Editing a minibinder against Transposase B

The target is Transposase B from Synechococcales, or possibly one domain of it.

Target sequence: MAYRLLRREGWTVNHKRVQRLWREEGLQRPTPRKQKRARPADGSVRRRRAEHPHQVWAMDFQFDATADGRRLKFLNVIDEHSRFCLAIRVGRRCKAKDVVAVLEELTSLYPAPAFIRSDNGPEFIAQALRDWCEASTTTSTAYIKPGSPWENGFAESFNGRFRDEFLNTELFTTAPEAQILADRWRWEYNSLRPHSALQGLTPLEAAQQGAAA

Starting binder: ELEKLKRELREANRQMKRYKKLYYEAKAAGDPKAKKYFNKMTLYALEMFLLQFKIFKEEEKQQ

In silico complex, binder last:
Amino acid sequence: MAYRLLRREGWTVNHKRVQRLWREEGLQRPTPRKQKRARPADGSVRRRRAEHPHQVWAMDFQFDATADGRRLKFLNVIDEHSRFCLAIRVGRRCKAKDVVAVLEELTSLYPAPAFIRSDNGPEFIAQALRDWCEASTTTSTAYIKPGSPWENGFAESFNGRFRDEFLNTELFTTAPEAQILADRWRWEYNSLRPHSALQGLTPLEAAQQGAAA
Amino acid sequence: ELEKLKRELREANRQMKRYKKLYYEAKAAGDPKAKKYFNKMTLYALEMFLLQFKIFKEEEKQQ
Repeated sequence: MAYRLLRREGWTVNHKRVQRLWREEGLQRPTPRKQKRARPADGSVRRRRAEHPHQVWAMDFQFDATADGRRLKFLNVIDEHSRFCLAIRVGRRCKAKDVVAVLEELTSLYPAPAFIRSDNGPEFIAQALRDWCEASTTTSTAYIKPGSPWENGFAESFNGRFRDEFLNTELFTTAPEAQILADRWRWEYNSLRPHSALQGLTPLEAAQQGAAA
Repeated sequence: ELEKLKRELREANRQMKRYKKLYYEAKAAGDPKAKKYFNKMTLYALEMFLLQFKIFKEEEKQQ
């Protein structure tokens, strides 16, 4: 597949949005309510954490709309070890075939993960992931059932940051334009954004470090 | 410059595909070299990502 170079045309259109971004800085989506986590009684359950890149990929969904109110669906794929954002797919719809297409593209570039998880997607997506894992005999990727003892929160943390830094600061005219803007944000996020959870590394640096051993 | 970056991207892609093939062949055979190929494939994919970012930034300058 040709890489993102085919999306250059939409980037040119985005100059008007950059100017609006500077003027609209005061608009924010409602902050998700803080939820107090129940503390386990001591006998704490230790949650599994991804130990290397491409061990666990998390898929999560976010929604927004174009300026004229048309629905946008964002499918985000994150590597849970490095926090690297592997993909952001934007469309008016997100069907099972679209999820599979993202997985096929990603596994054409990166080693297939040992595990795939999606905690907030509709059931048809969960079924598509299970079917893809079962059919993909050469990759040996397994689907993680909801509620499994894996540490959760990387994808939710990503989605909150994605909403605050990207969705709330951009005005989308079309889904293709939103895709190009999302590709730019993903590159900046992976390459320029230090994370305290990564001890100050960017996701790109963490991914490189994990693969150099 | 832009043409150099594009050449580097094509080379990184060729190497990534080479190590992808080696990785899955070694994995299927239970060959312990599979881990080395896994890492090489990953590093070339990340180099492609970085080069695409550099190409994007270079093209932005020319607008």

The structures and the changes in binding described here are all computed predictions, and none has been measured.

The first mutant puts leucine in place of Met41, on the binder's second helix, where methionine rests against the target's Tyr110 and Pro111. It is predicted to bind worse than the starting design, which remains the reference, meaning the best design so far and the basis for each new mutant. Leucine keeps Pro111 but loses Tyr110, probably because it has less reach. New hydrogen bonds from binder Lys20 and Asn39 to the target's backbone apparently don't compensate.

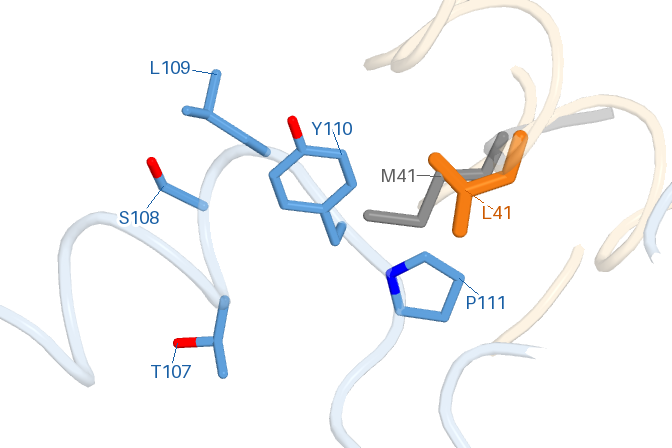
Leucine in place of Met41 near target Tyr110 and Pro111, with the old side chain gray, the new one orange and target residues blue. Throughout, dashed lines are the polar contacts of just the one model drawn; the text goes by what most predictions agree on, which may be fewer bonds.

Next comes aspartate in place of Phe38, a second-helix residue that leans on the target's Pro111. Predicted binding is far worse. The mutant has no reliable placement on the target, so its contacts can't be read, but a short, charged side chain is plausibly a poor partner for a nonpolar proline ring.

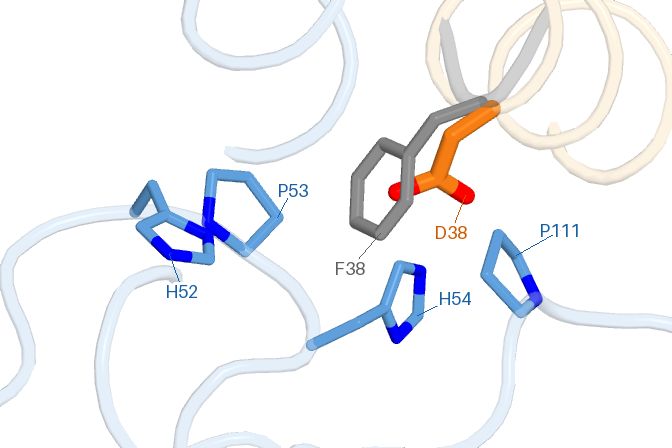
Aspartate in place of Phe38, overlaid on the reference pose near target His54 and Pro111.

Two second-helix edits come together: aspartate in place of Asn39, which touches target Ala211, and alanine in place of Glu60, which has no consistent partner in this reference. The pair is predicted to bind far worse, and no dependable complex emerges. A negative charge beside Ala211 may be costly, though the two effects can't be separated.

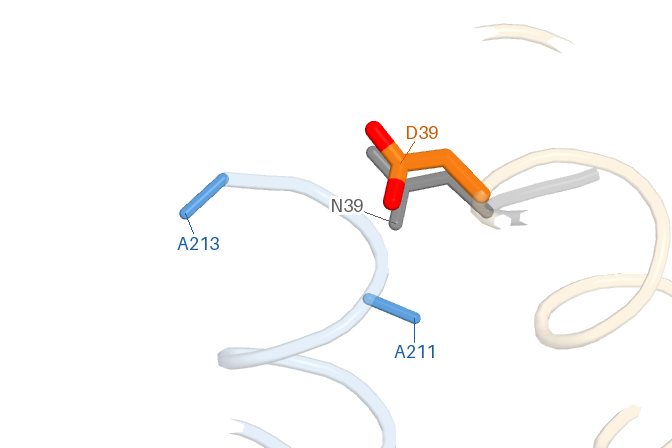
Aspartate in place of Asn39, with target Ala211 and Ala213.

On the same helix, a mutant combines lysine in place of Leu50, which contacts target Leu204, with glutamine in place of Glu59, which makes no lasting contact. This one is predicted to bind better and becomes the reference, carrying both edits forward. Lysine still lies against Leu204, presumably through its hydrocarbon stem, and glutamine stays free of the target. The contacts don't explain the gain, although both edits make the binder more positive.

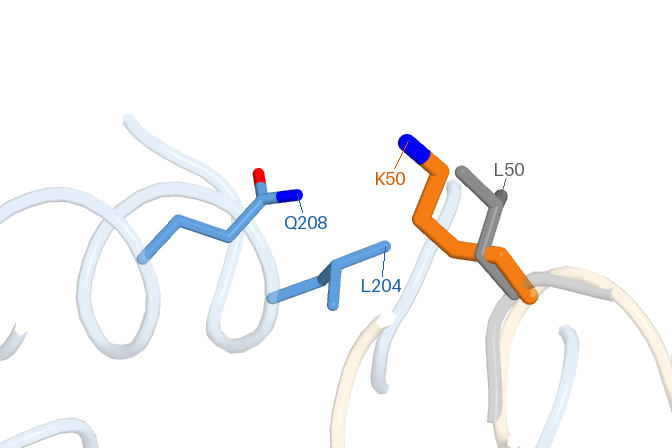
Lysine in place of Leu50, with target Leu204 and Gln208.

Tyrosine now goes in place of both Phe38 and Phe49. In the reference, the former touches target His54 and Pro111, while the latter nestles among target Phe84, Arg186, Trp187, Asn190 and Leu204. The prediction is for far worse binding, with no trustworthy pose. Each edit adds just a hydroxyl, which suggests that at least one site lacks the room or the hydrogen-bonding partner for it.

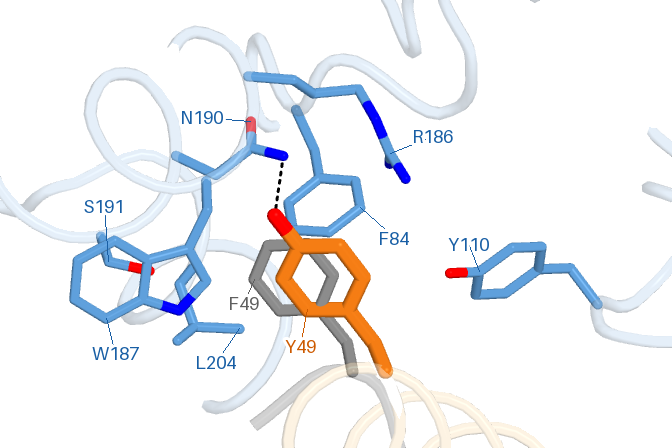
Tyrosine in place of Phe49 among target Phe84, Arg186, Trp187, Asn190 and Leu204.

Glutamate in place of Phe49 changes only the residue in that pocket between target Phe84, Trp187 and Leu204. The mutant is predicted to bind worse. Glutamate keeps Phe84, forms a salt bridge with target Arg186 and hydrogen-bonds to Trp187, but loses Asn190 and Leu204. The polar bonds probably can't repay the loss of the ring's broad surface and the cost of taking a charge out of water.

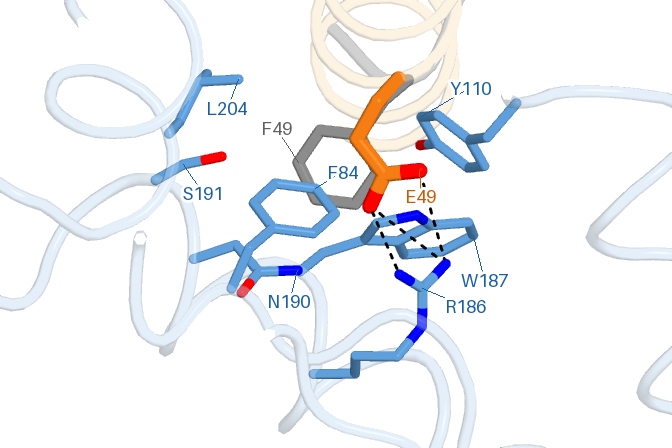
Glutamate in place of Phe49, with target Phe84, Arg186 and Trp187.

With methionine in place of Phe38, a flexible chain replaces the ring beside target His54 and Pro111. Binding is predicted to be better, and this mutant is the new reference. Methionine retains only Pro111, but binder Thr42 gains a hydrogen bond to target His54, and binder Leu43 reaches target Gln208. Unlike aspartate, methionine keeps the site nonpolar, and its flexibility may let the neighboring residues settle in.

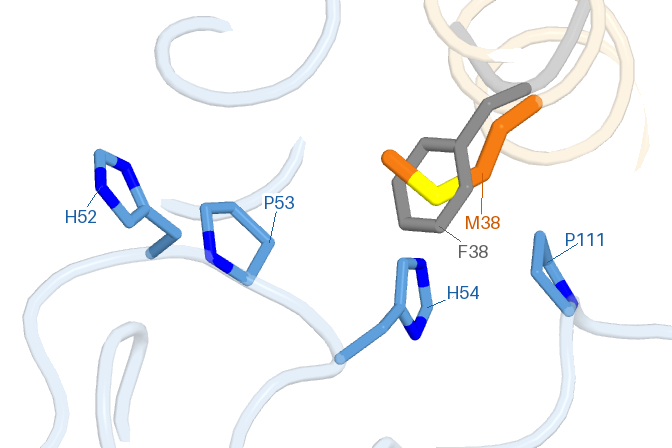
Methionine in place of Phe38, with target His54 and Pro111.

Toward the end of the second helix, valine goes in place of Phe56, whose ring lies against target Arg184 and Trp187. The result is predicted to bind far worse. Valine finds no stable partner and the binder shifts position. Binder Thr42 and Leu43 lose their packing against target His54 and Gln208, respectively, and binder Glu60 loses the salt bridge it makes with Arg184 in the reference. A large ring here seems to anchor the whole helix.

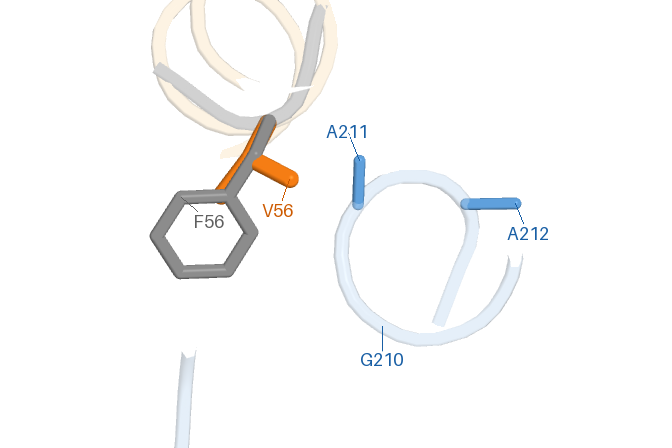
Valine in place of Phe56, with the old binder overlaid on the new pose and target Gly210, Ala211 and Ala212 drawn.

Another second-helix mutant has leucine in place of Thr42 and methionine in place of Phe53. The threonine hydrogen-bonds to target His54 and touches Ala211, while the phenylalanine meets target Trp187. Together the edits are predicted to make binding far worse, and the binder's placement becomes uncertain. Crowding at position 42, loss of an aromatic contact at 53, or both could be responsible.

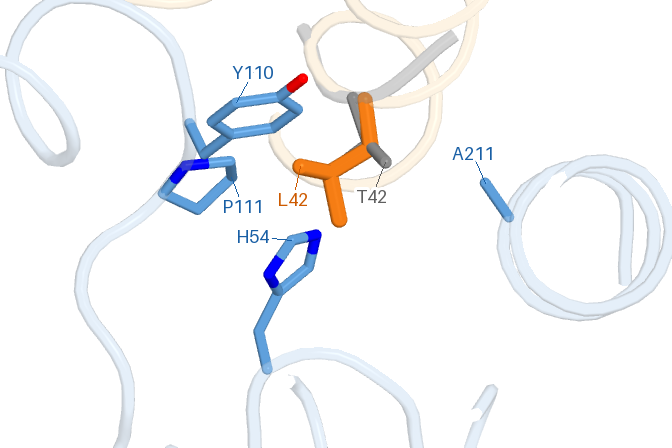
Leucine in place of Thr42, overlaid on the reference pose near target His54 and Ala211.

Glutamine in place of Thr42 alters the spot between target His54 and Ala211 on its own. This mutant, too, is predicted to bind far worse, with no convincing bound arrangement. Since glutamine can also hydrogen-bond, size is the likelier problem, which would fit the leucine mutant as well.

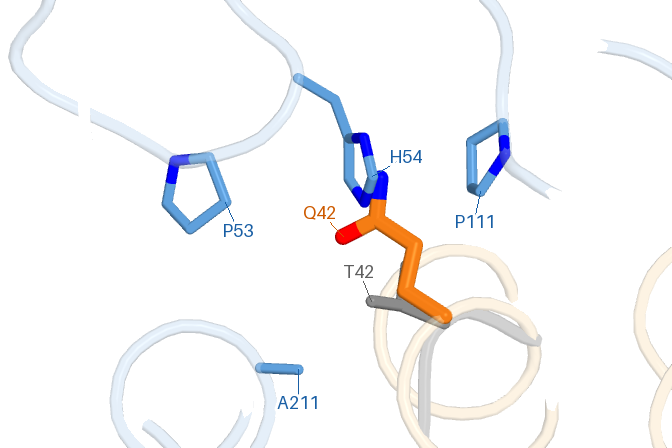
Glutamine in place of Thr42, overlaid on the reference pose near target His54, Pro111 and Ala211.

The next mutant spans both helices, with arginine in place of Met16 on the first and tryptophan in place of Met41 on the second. Both methionines touch target Leu109 in the reference, and Met41 also meets Tyr110 and Pro111 of the target. Better binding is predicted, so both edits join the reference. The new side chains keep those contacts and add hydrogen bonds to the target's backbone, arginine at Ser108 and tryptophan at Leu109. Binder Lys20 also bonds to the Ser108 backbone, while binder Tyr24, Lys27 and Thr42 lose their hydrogen bonds to target Ala112, Thr139 and His54, respectively. A helix in the target ends here, and its exposed carbonyls likely suit such donors. Tryptophan also offers reach that leucine lacks, but neither edit can be credited alone.

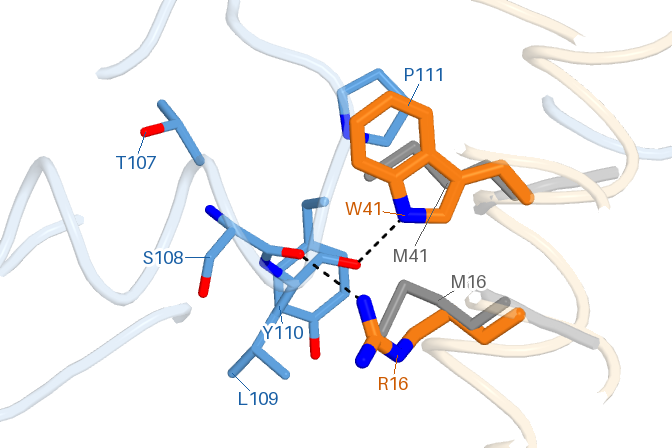
Tryptophan in place of Met41 and arginine in place of Met16, with target Ser108, Leu109, Tyr110 and Pro111.

On the first helix, phenylalanine goes in place of Lys27, which now hydrogen-bonds to the backbone of target Thr138. The mutant is predicted to bind far worse and can't be placed with any certainty. Phenylalanine has neither the charge nor the donor group, and is probably a poor match for this polar loop.

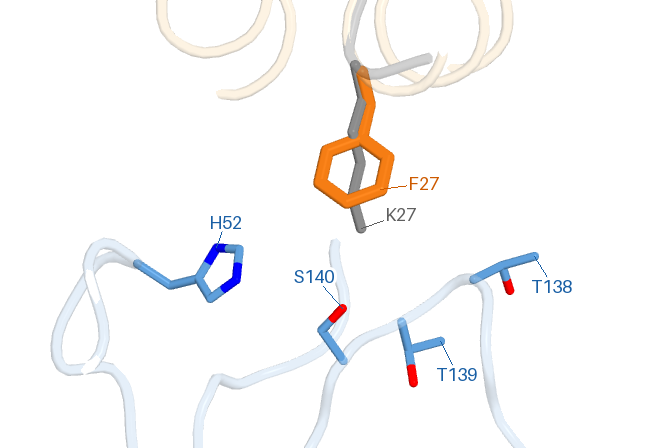
Phenylalanine in place of Lys27, overlaid on the reference pose near target Thr138, Thr139 and Ser140.

Arginine in place of Lys20 changes a first-helix residue bonded to the backbone of target Ser108. Predicted binding is about the same, and the reference keeps its lysine. Arginine makes the same bond, so either long, positive donor appears to serve.

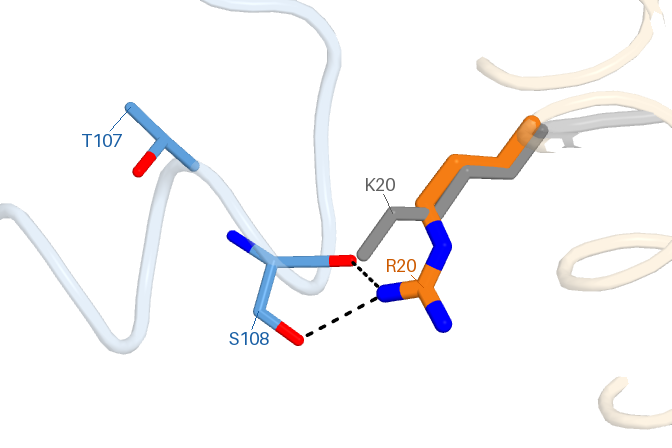
Arginine in place of Lys20, with target Thr107 and Ser108.

Methionine in place of Lys20 is then paired with isoleucine in place of Phe49, affecting both the bond to target Ser108 and the pocket around target Phe84 and Trp187. This combination is predicted to bind far worse. Methionine only grazes Ser108 and isoleucine keeps just Phe84, although binder Thr42 regains its hydrogen bond to target His54. A missing donor and an underfilled pocket may both contribute.

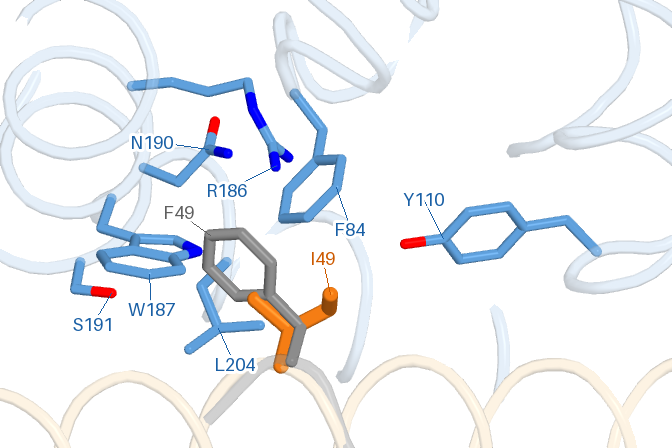
Isoleucine in place of Phe49 among target Phe84, Arg186, Trp187 and Leu204.

Tyrosine in place of Phe56 adds a hydroxyl to the ring beside target Arg184 and Trp187. The prediction is essentially unchanged, and the reference stays. Tyrosine preserves both contacts and adds a hydrogen bond to Arg184. Taken with the valine mutant, this suggests that the ring matters most, while the extra bond may merely replace one to water.

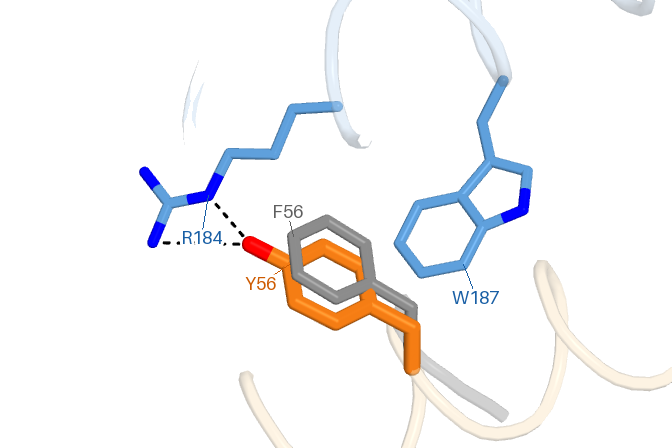
Tyrosine in place of Phe56, with target Arg184 and Trp187.

A further mutant has methionine in place of Phe49, the pocket residue, and alanine in place of Phe56, the neighbor of target Arg184. Both old rings touch target Trp187. Binding is predicted to be far worse, with no well-defined pose. Removing both rings likely strips away too much packing, though the share of each edit is unknown.

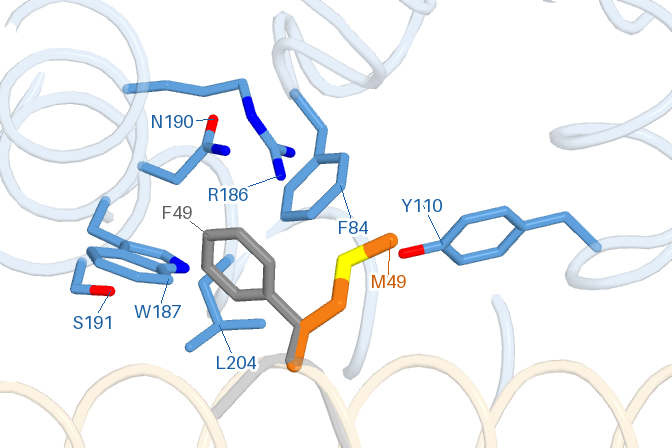
Methionine in place of Phe49, overlaid on the reference pose near target Phe84, Trp187 and Leu204.

Alanine in place of Tyr24, on the first helix, comes with isoleucine in place of Ala45, on the second. The tyrosine rests on target Thr138 and the original alanine on target Tyr110. The mutant is predicted to bind far worse, and its position on the target is unresolved. One edit may leave a gap and the other may cause a clash, and either could be enough.

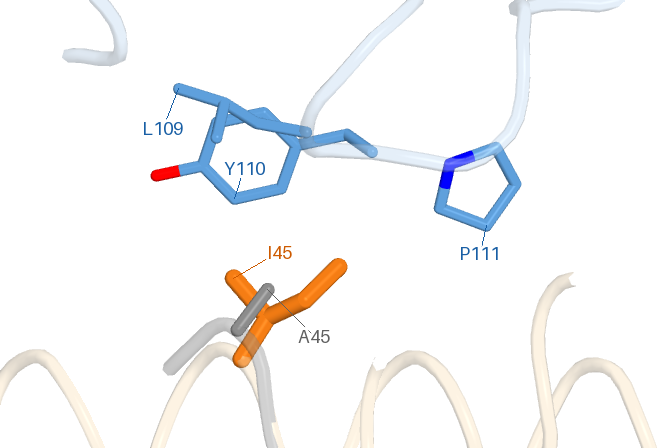
Isoleucine in place of Ala45, with target Leu109, Tyr110 and Pro111.

In the middle of the second helix, methionine goes in place of Leu43 and glutamine in place of Leu46. Leu43 contacts target Gln208 and Ala211, and Leu46 contacts target Phe84, Leu204, Ala207 and Gln208. Worse binding is predicted. Methionine has no persistent contact, glutamine keeps only Ala207 and Gln208, and the salt bridge from binder Glu60 to target Arg184 disappears. A polar amide probably suits Phe84 and Leu204 poorly, but the loss at position 43 may matter too.

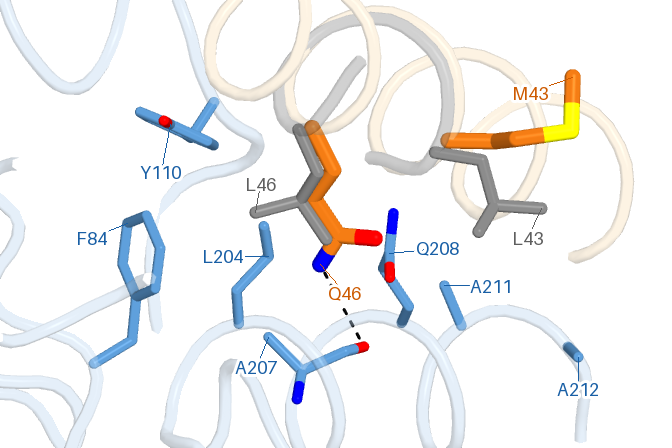
Glutamine in place of Leu46 and methionine in place of Leu43, with target Phe84, Leu204, Ala207, Gln208 and Ala211.

The best design overall is the reference carrying Arg16, Met38, Trp41, Lys50 and Gln59. It is predicted to bind far better than the starting design, and its interface is modelled with confidence.

Final binder: ELEKLKRELREANRQRKRYKKLYYEAKAAGDPKAKKYMNKWTLYALEMFKLQFKIFKEQEKQQ

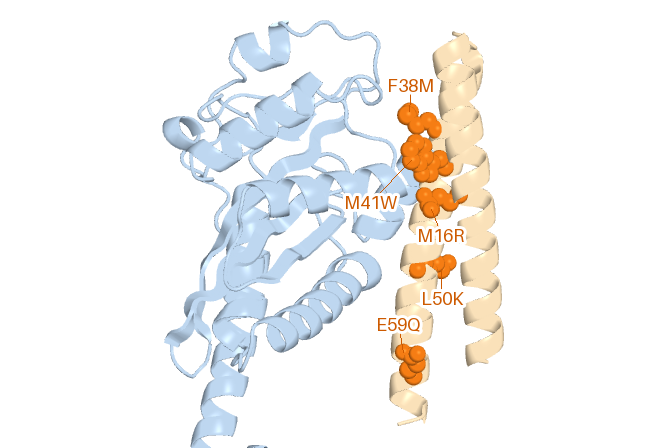
The whole final complex, with the target pale blue, the binder pale orange and side chains that differ from the start as orange spheres.

Against this target, the predictions favor a nonpolar face along the binder's second helix. That means leucine at 46 against target Phe84 and Leu204, phenylalanine at 49 filling the adjoining pocket, and phenylalanine or tyrosine at 56 against target Arg184 and Trp187. Binder Phe53 and Leu43 extend this face and Glu60 adds a salt bridge, though none of these is tested alone. At position 50, lysine is accommodated.

Around the target's Ser108 to Pro111, the predictions favor methionine at binder position 38, tryptophan at 41 together with arginine at 16, and small residues at 42 and probably 45. The first helix does best with long, positive donors that reach the target's backbone: lysine or arginine at 20, and lysine at 27. The predictions argue against negative charge at 38, 49 and possibly 39, extra bulk at 42, an aromatic ring at 27, and giving up the rings at 49 or 56.